# Editing a minibinder against a Cellvibrionales antibiotic biosynthesis monooxygenase

Target monooxygenase: MTTVVSARFKLHQDSWEDYLEAARIIIPPTRKEEGCVHYGITLDLIEDHVIWITEEWESEEHLMTHLGTSHVSDFLQKASGFQILDAEVKKYTVSEVGTIDV

Starting 83-residue minibinder: HHSHHSSEEERRRERRMKELVRLNLKLIKLQIKKAHIKYRMEEIKDDPKGRDQYRDLKRELRRVQREIRETIRQITRVIRESQ

Modelled complex:
């Protein structure tokens, strides 16, 4: 069943550039993983030092495999040194994926 | 091609992958918990009525930070053993 992850992080300004560098490293190998439909890390247009991570996986098993990769471990190890001011991570189990037709 | 040796390597690789999933999920949860504790501490730091809660949050923060360091050591060991 399709699995979607939406996460929001607010970083202290001192960690911002280090976060962006780590994000540039994790994105390409993640996008090449089997079952990765979408993986993006984007900046909030209004709130300073806020990012959104949006992920779509063909199944929860694909998401779990992703979580076991070395590029995730490397990112999380770097992130333990970041000053994270706020964090929210949500997982959605999706019953149907369709297009918006008008 | 020795099927016994190859199968044992596959089982080791699978066990390491499952262990990394477990440890990475644990680390994600701990980092979120750390951020929420710090947010709550900042919210109440100047409230005289919140003095006991602030002390409890600070103690919990220290426990979470220790667990983060321990989890990172475990992840590092698992990754090095796979190399």

The site on the target runs from a helical stretch, Met64 to Gly81, through loop residues Phe82 and Ile84 to a strand carrying Leu85, Asp86, Ala87 and Val89. The binder's first helix lies along it, with a smaller contribution from the second.

All structures and binding effects here come from computation, and none is a laboratory measurement. Each mutant is built on, and compared with, the best design so far, called the incumbent. Edits come in pairs, so explanations are inferences.

## p.Val21Ala and p.Lys38Val

Predicted affinity increases, and this mutant becomes the incumbent. In the first helix, binder Val21 rests against target Met64, Leu67 and Gly68, whereas Ala21 keeps only Leu67. Binder Leu25 also loses its contact with that leucine. Position 38 has no lasting target contact as either lysine or valine. A smaller side chain at 21 may let the helix sit more comfortably, but the contacts alone don't explain the gain.

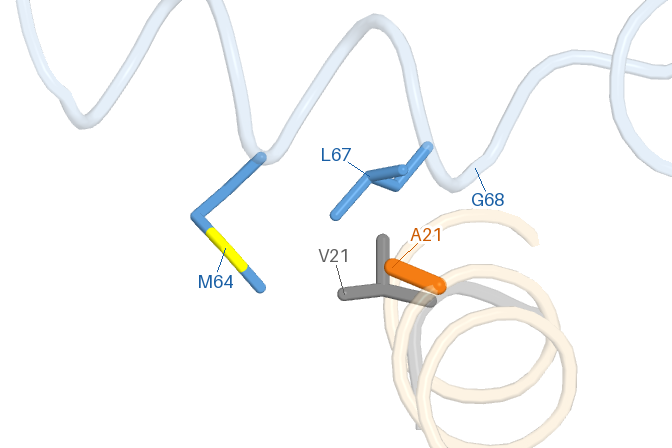
The p.Val21Ala edit beside target Met64, Leu67 and Gly68, with the old side chain gray, the new one orange and target residues blue. These views use one predicted model apiece and draw its polar contacts as dashes; the description keeps to bonds found in a majority of the models.

## p.Arg16Asn and p.Gly50His

Predicted affinity stays about level, so the incumbent stands. Neither binder position 16, in the first helix, nor 50, in a loop, engages the target before or after.

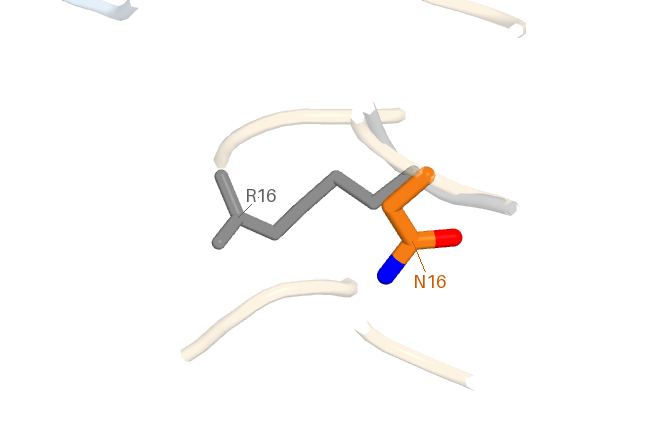
The p.Arg16Asn edit, with no target residue near enough to draw.

## p.Ala35Pro and p.Ile68Leu

There is no clear change in predicted affinity, and neither edit is kept. Binder Ala35 sits against target Ile84 and Asp86, and Pro35 adds Leu85. In the binder's second helix, Leu68 gives up the isoleucine's faint contact with target Ser80. Gains elsewhere, including a hydrogen bond from binder His36 to target Asp86, come with losses at target Thr65 and from binder Ile72. Proline usually strains a helix, but its compactness may suit this spot.

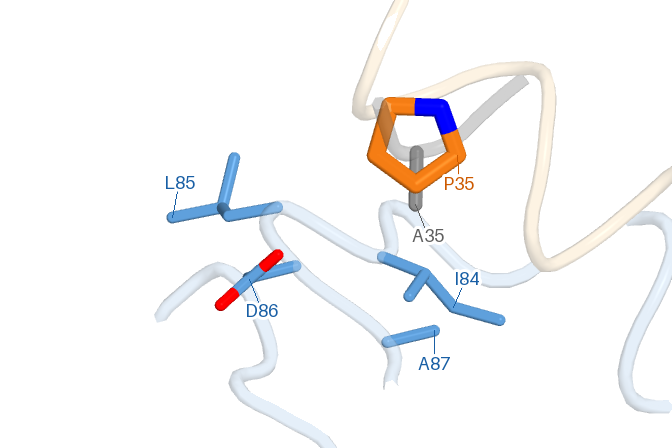
The p.Ala35Pro edit with target Ile84, Leu85, Asp86 and Ala87.

## p.Glu14Ala and p.Tyr39Ser

Modelled affinity is essentially unchanged, leaving the incumbent in place. Binder position 14 stays clear of the target, and 39 only grazes target Leu85 as either residue. Binder Met17 and Ile72 lose their contacts without evident cost, suggesting that these are dispensable here.

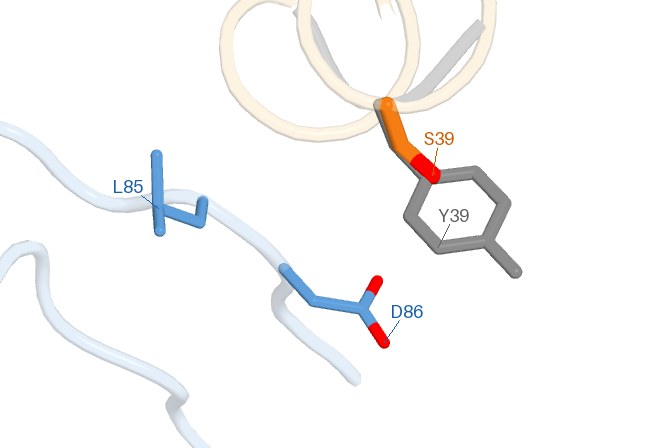
The p.Tyr39Ser edit near target Leu85 and Asp86.

## p.Ala21Gly and p.Ala35Glu

Predicted affinity decreases sharply, and the mutant is dropped. No reliable bound arrangement emerges, so its contacts can't be read. Gly21 removes the binder methyl group that meets target Leu67 and tends to destabilize a helix. Glu35 puts a longer, negative side chain where the binder faces target Ile84 and the likewise negative Asp86. Either could be responsible.

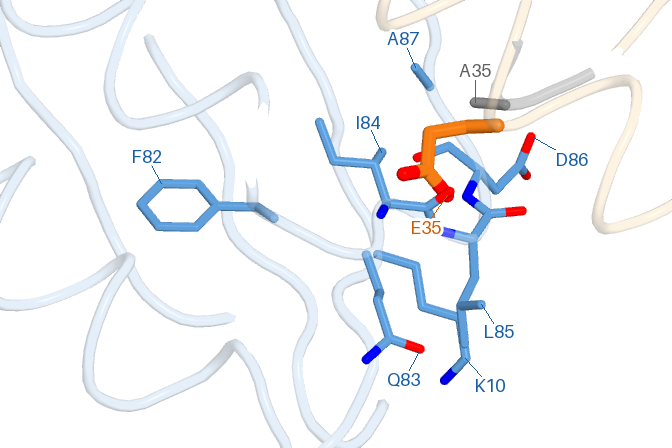
The p.Ala35Glu edit laid onto the incumbent's pose, with target Lys10 and Phe82 through Ala87.

## p.Lys34Arg and p.Ile79Leu

This pair increases predicted affinity and gives a new incumbent. Binder Lys34 only brushes target Ser80 and Phe82, while Arg34 hydrogen-bonds to the Ser80 backbone. Its guanidinium group is well suited to a carbonyl exposed near the end of a helix. On the binder's second helix, Ile79 skims target Ser73 and Gln77, whereas Leu79 settles against Ser70. Both edits firm up marginal contacts, so either may contribute, even as binder Met17 loses target Thr65.

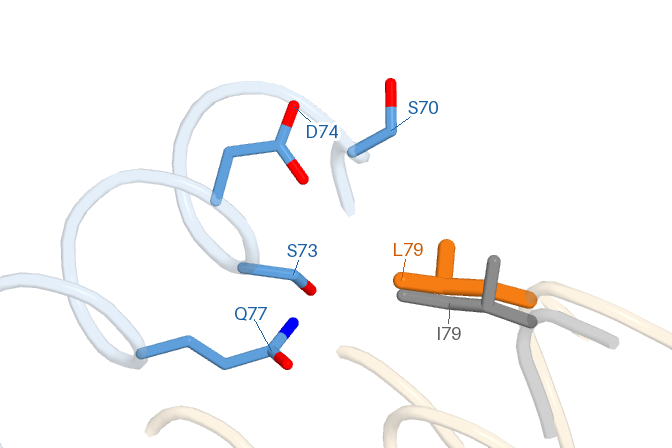
The p.Ile79Leu edit with target Ser70, Ser73, Asp74 and Gln77.

## p.Ala35Tyr and p.Ile72Ser

A large decrease in predicted affinity rules this mutant out. Binder Tyr35 keeps target Ile84 but loses Asp86, and Ser72 no longer reaches target Gln77 as the isoleucine does. Binder Gln31 loses its hold on target Leu76 and Ala79, and binder Met17 leaves target Gly68. Such scattered losses suggest that the ring displaces the first helix, though the serine may share the blame.

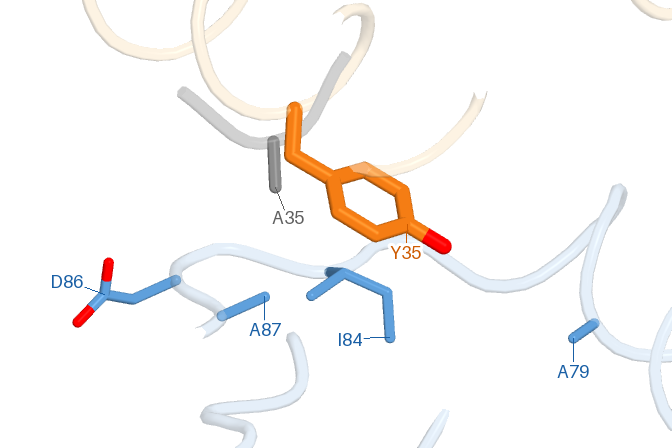
The p.Ala35Tyr edit with target Ala79, Ile84, Asp86 and Ala87.

## p.Gln31Asn and p.Ala35Phe

Computed affinity decreases steeply, and both edits are discarded. Binder Gln31 hydrogen-bonds to the target's Leu76 backbone and touches Ala79, but the shorter Asn31 bonds to Ser80 instead. Binder Phe35 meets target Ile84 and Ala87 while losing Asp86. An added hydrogen bond from binder Arg34 to the target's Phe82 backbone doesn't compensate. With both aromatic mutants faring badly and the proline tolerated, room at position 35 looks limited.

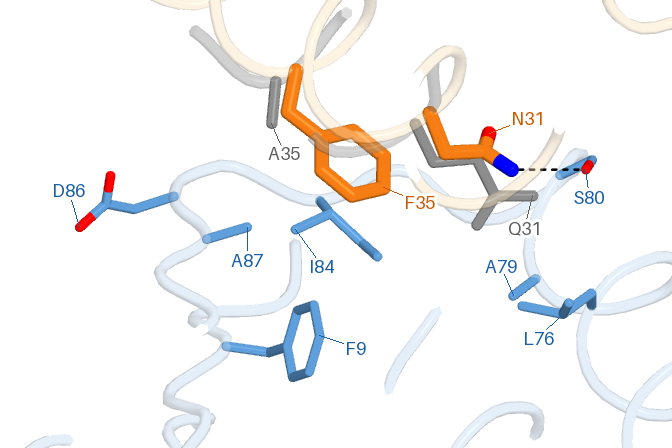
The p.Ala35Phe and p.Gln31Asn edits with target Phe9, Leu76, Ala79, Ser80, Ile84, Asp86 and Ala87.

## p.Ile28Val and p.Ile68Phe

Predicted affinity decreases, so the incumbent remains. Binder Val28 still touches target Leu76, with one carbon fewer to bury, and Phe68 now presses on target Ser80. Binder Gln31 shifts its backbone hydrogen bond from target Leu76 to Ala79, and binder Leu79 loses target Ser70. Thinner packing at 28 or a wedging ring at 68 could explain the decline.

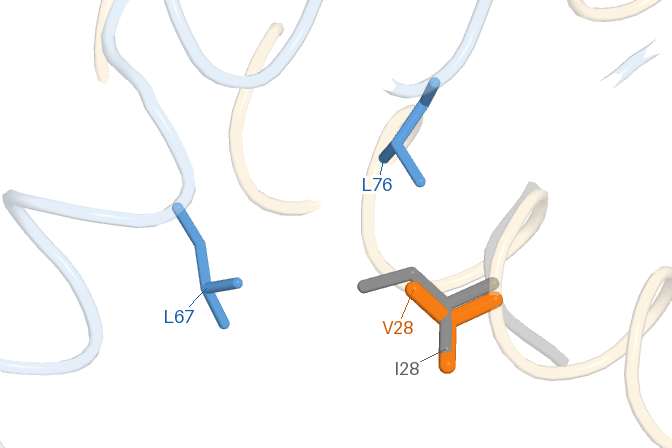
The p.Ile28Val edit beside target Leu67 and Leu76.

## p.Met17Lys and p.Ile28Leu

The prediction shows about the same affinity, and nothing is carried forward. Binder Lys17 retains only a trace of methionine's contact with target Gly68. Binder Leu28 covers target Leu76 as isoleucine does, so similar hydrophobic bulk seems to serve despite the different branching.

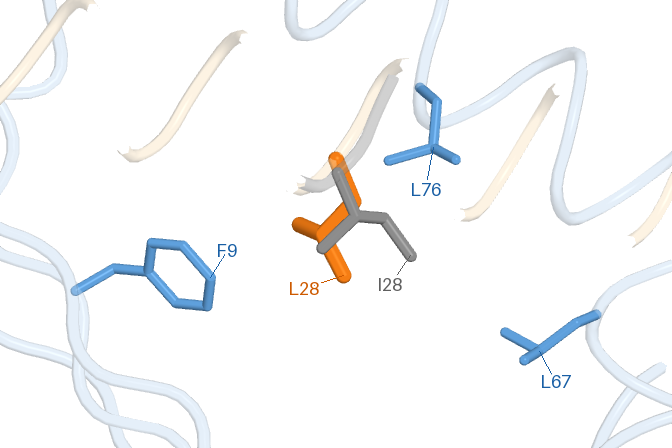
The p.Ile28Leu edit with target Phe9, Leu67 and Leu76.

## p.Leu20Arg and p.Asn24Ala

Here predicted affinity decreases, and the pair is set aside. Binder Asn24 hydrogen-bonds to the target's Leu67 backbone and to Ser73, while nestling against Val72, Ser73 and Leu76. Ala24 has no side-chain amide and touches only Leu67. Binder Arg20 keeps leucine's contact with target Gly68 and adds a hydrogen bond to its backbone, while binder Met17 regains target Thr65. Losing the asparagine's network is the likelier cause, although it isn't tested alone.

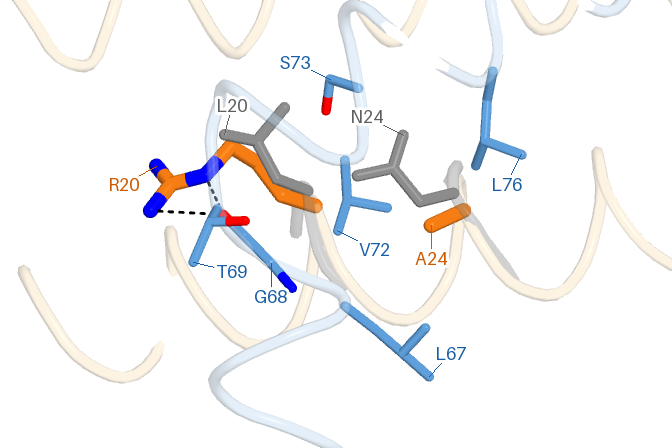
The p.Asn24Ala and p.Leu20Arg edits with target Leu67, Gly68, Thr69, Val72, Ser73 and Leu76.

## p.Gln31Ile and p.Leu61Lys

Predicted affinity increases, making this mutant the incumbent. Binder Ile31 gives up glutamine's hydrogen bond to the target's Leu76 backbone and lies against Ala79 and Ser80. Further along the helix, binder Val38 gains target Leu85, and binder Tyr39 gains target Asp86. Nonpolar packing may be worth more here than a hydrogen bond that requires stripping water from an amide. Binder Lys61, in the second helix, stays off the target like the leucine, so any effect it has is probably indirect.

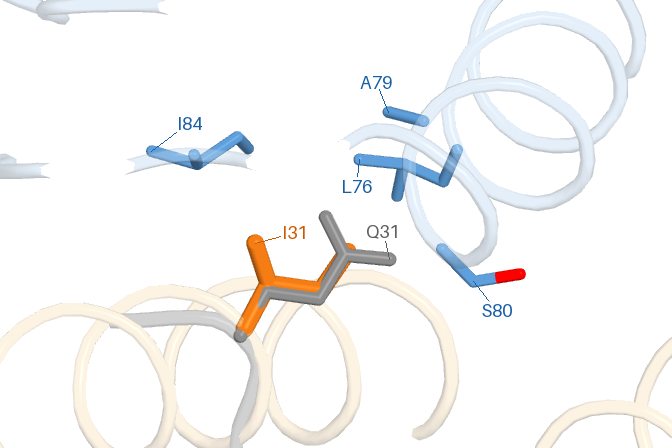
The p.Gln31Ile edit with target Leu76, Ala79, Ser80 and Ile84.

## p.Ile75Val and p.Thr76Asn

Expected affinity hardly moves, and the incumbent holds. Position 75, in the binder's second helix, skims target Ser73 and Gln77 either way. Binder Asn76 turns threonine's glancing contact with target Gln77 into a hydrogen bond, which may gain little because water can satisfy the same groups.

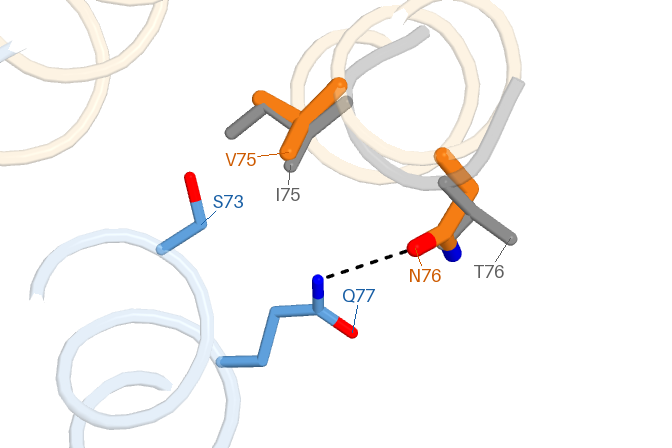
The p.Ile75Val and p.Thr76Asn edits near target Ser73 and Gln77.

## p.Ile28Leu and p.Ile31Met

Predicted affinity is comparable, so both isoleucines stay. Binder Leu28 preserves the contact with target Leu76, and Met31 those with target Ala79 and Ser80. Both positions seem to accept more than one medium-sized hydrophobic side chain.

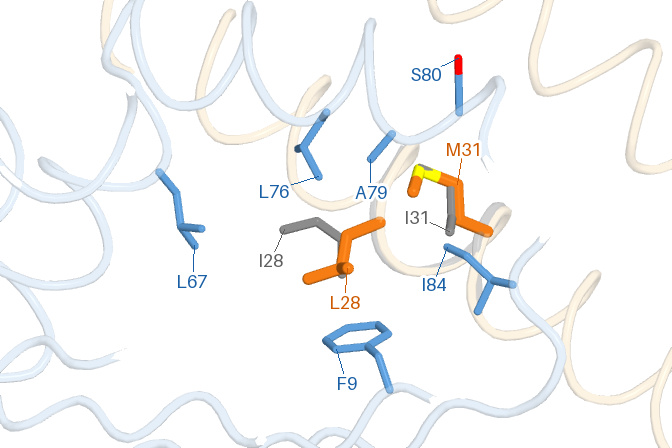
The p.Ile31Met and p.Ile28Leu edits with target Phe9, Leu67, Leu76, Ala79, Ser80 and Ile84.

## p.Leu20Trp and p.Ala21Val

These edits decrease predicted affinity and are not kept. Binder Trp20 finds no partner beyond leucine's target Gly68. Binder Val21 adds target Met64 to Leu67, but binder Asn24 loses target Val72. Extra bulk may hold this end of the helix away from the target, which fits the earlier gain with Ala21.

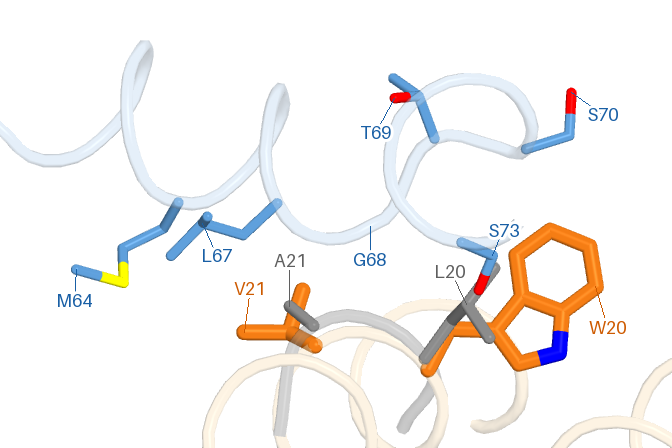
The p.Leu20Trp and p.Ala21Val edits with target Met64, Leu67, Gly68, Thr69, Ser70 and Ser73.

## p.Leu27Tyr and p.Val38Trp

The result is a large decrease in predicted affinity, and the incumbent stays. Binder Tyr27 keeps leucine's contact with target Leu76, reaches Ser80 and hydrogen-bonds to the backbone of both. Binder Trp38 touches target Leu85, as valine does. The binder's second helix gains contacts too, but its Ile31 loses target Ala79 and Ser80, and its Arg34 loses the bond to Ser80. The tyrosine may crowd out more useful neighbors, though the tryptophan could also shift the helix.

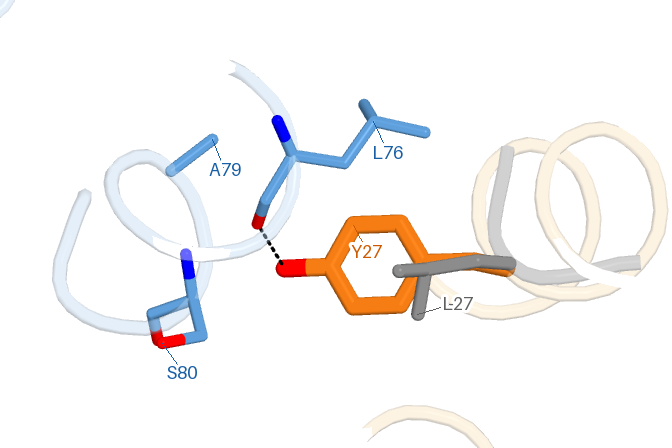
The p.Leu27Tyr edit with target Leu76, Ala79 and Ser80.

## The overall best design

The best design carries p.Val21Ala, p.Gln31Ile, p.Lys34Arg, p.Lys38Val, p.Leu61Lys and p.Ile79Leu. Its predicted affinity is far above the starting design's, and its interface is modelled with confidence.

Final sequence: HHSHHSSEEERRRERRMKELARLNLKLIKLIIKRAHIVYRMEEIKDDPKGRDQYRDLKREKRRVQREIRETIRQITRVLRESQ

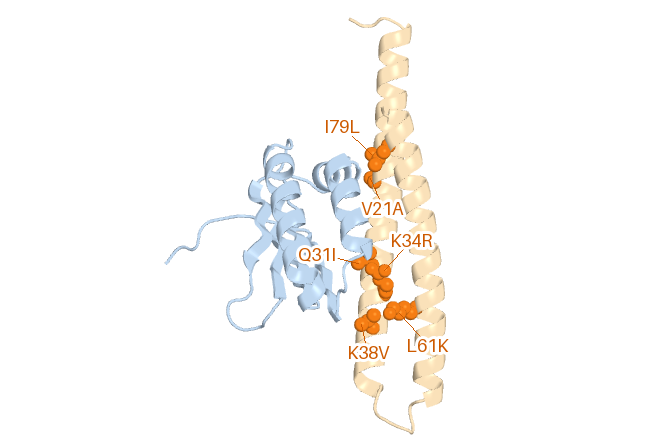
The final complex, with the target pale blue, the binder pale orange and side chains that differ from the start as orange spheres.

## What this target wants from a binder

The predictions favor a helix lying close along the site, with alanine at binder position 21 against target Leu67 and a compact residue at 35 against target Ile84 and Asp86. Between them, they favor medium hydrophobic side chains: binder Leu27 and isoleucine or leucine at 28 on target Leu76, and isoleucine or methionine at 31 on target Ala79 and Ser80.

The favored polar anchors reach the target backbone: binder Asn24 at Leu67, with a further bond to Ser73, and binder Arg34 at Ser80. Binder His36 bonds to the target's Ala87 backbone and binder Ile32 covers target Ala87 and Val89, though neither is varied. Binder Val38 on target Leu85 and Leu79 on target Ser70 add support.

Within the limits of paired edits, the predictions argue against aromatic rings at binder positions 20, 27, 35, 38 and 68, against combining Gly21 with Glu35, and against trimming Asn24 or Ile28. New hydrogen bonds bring no predicted benefit in mutants that lose these central contacts.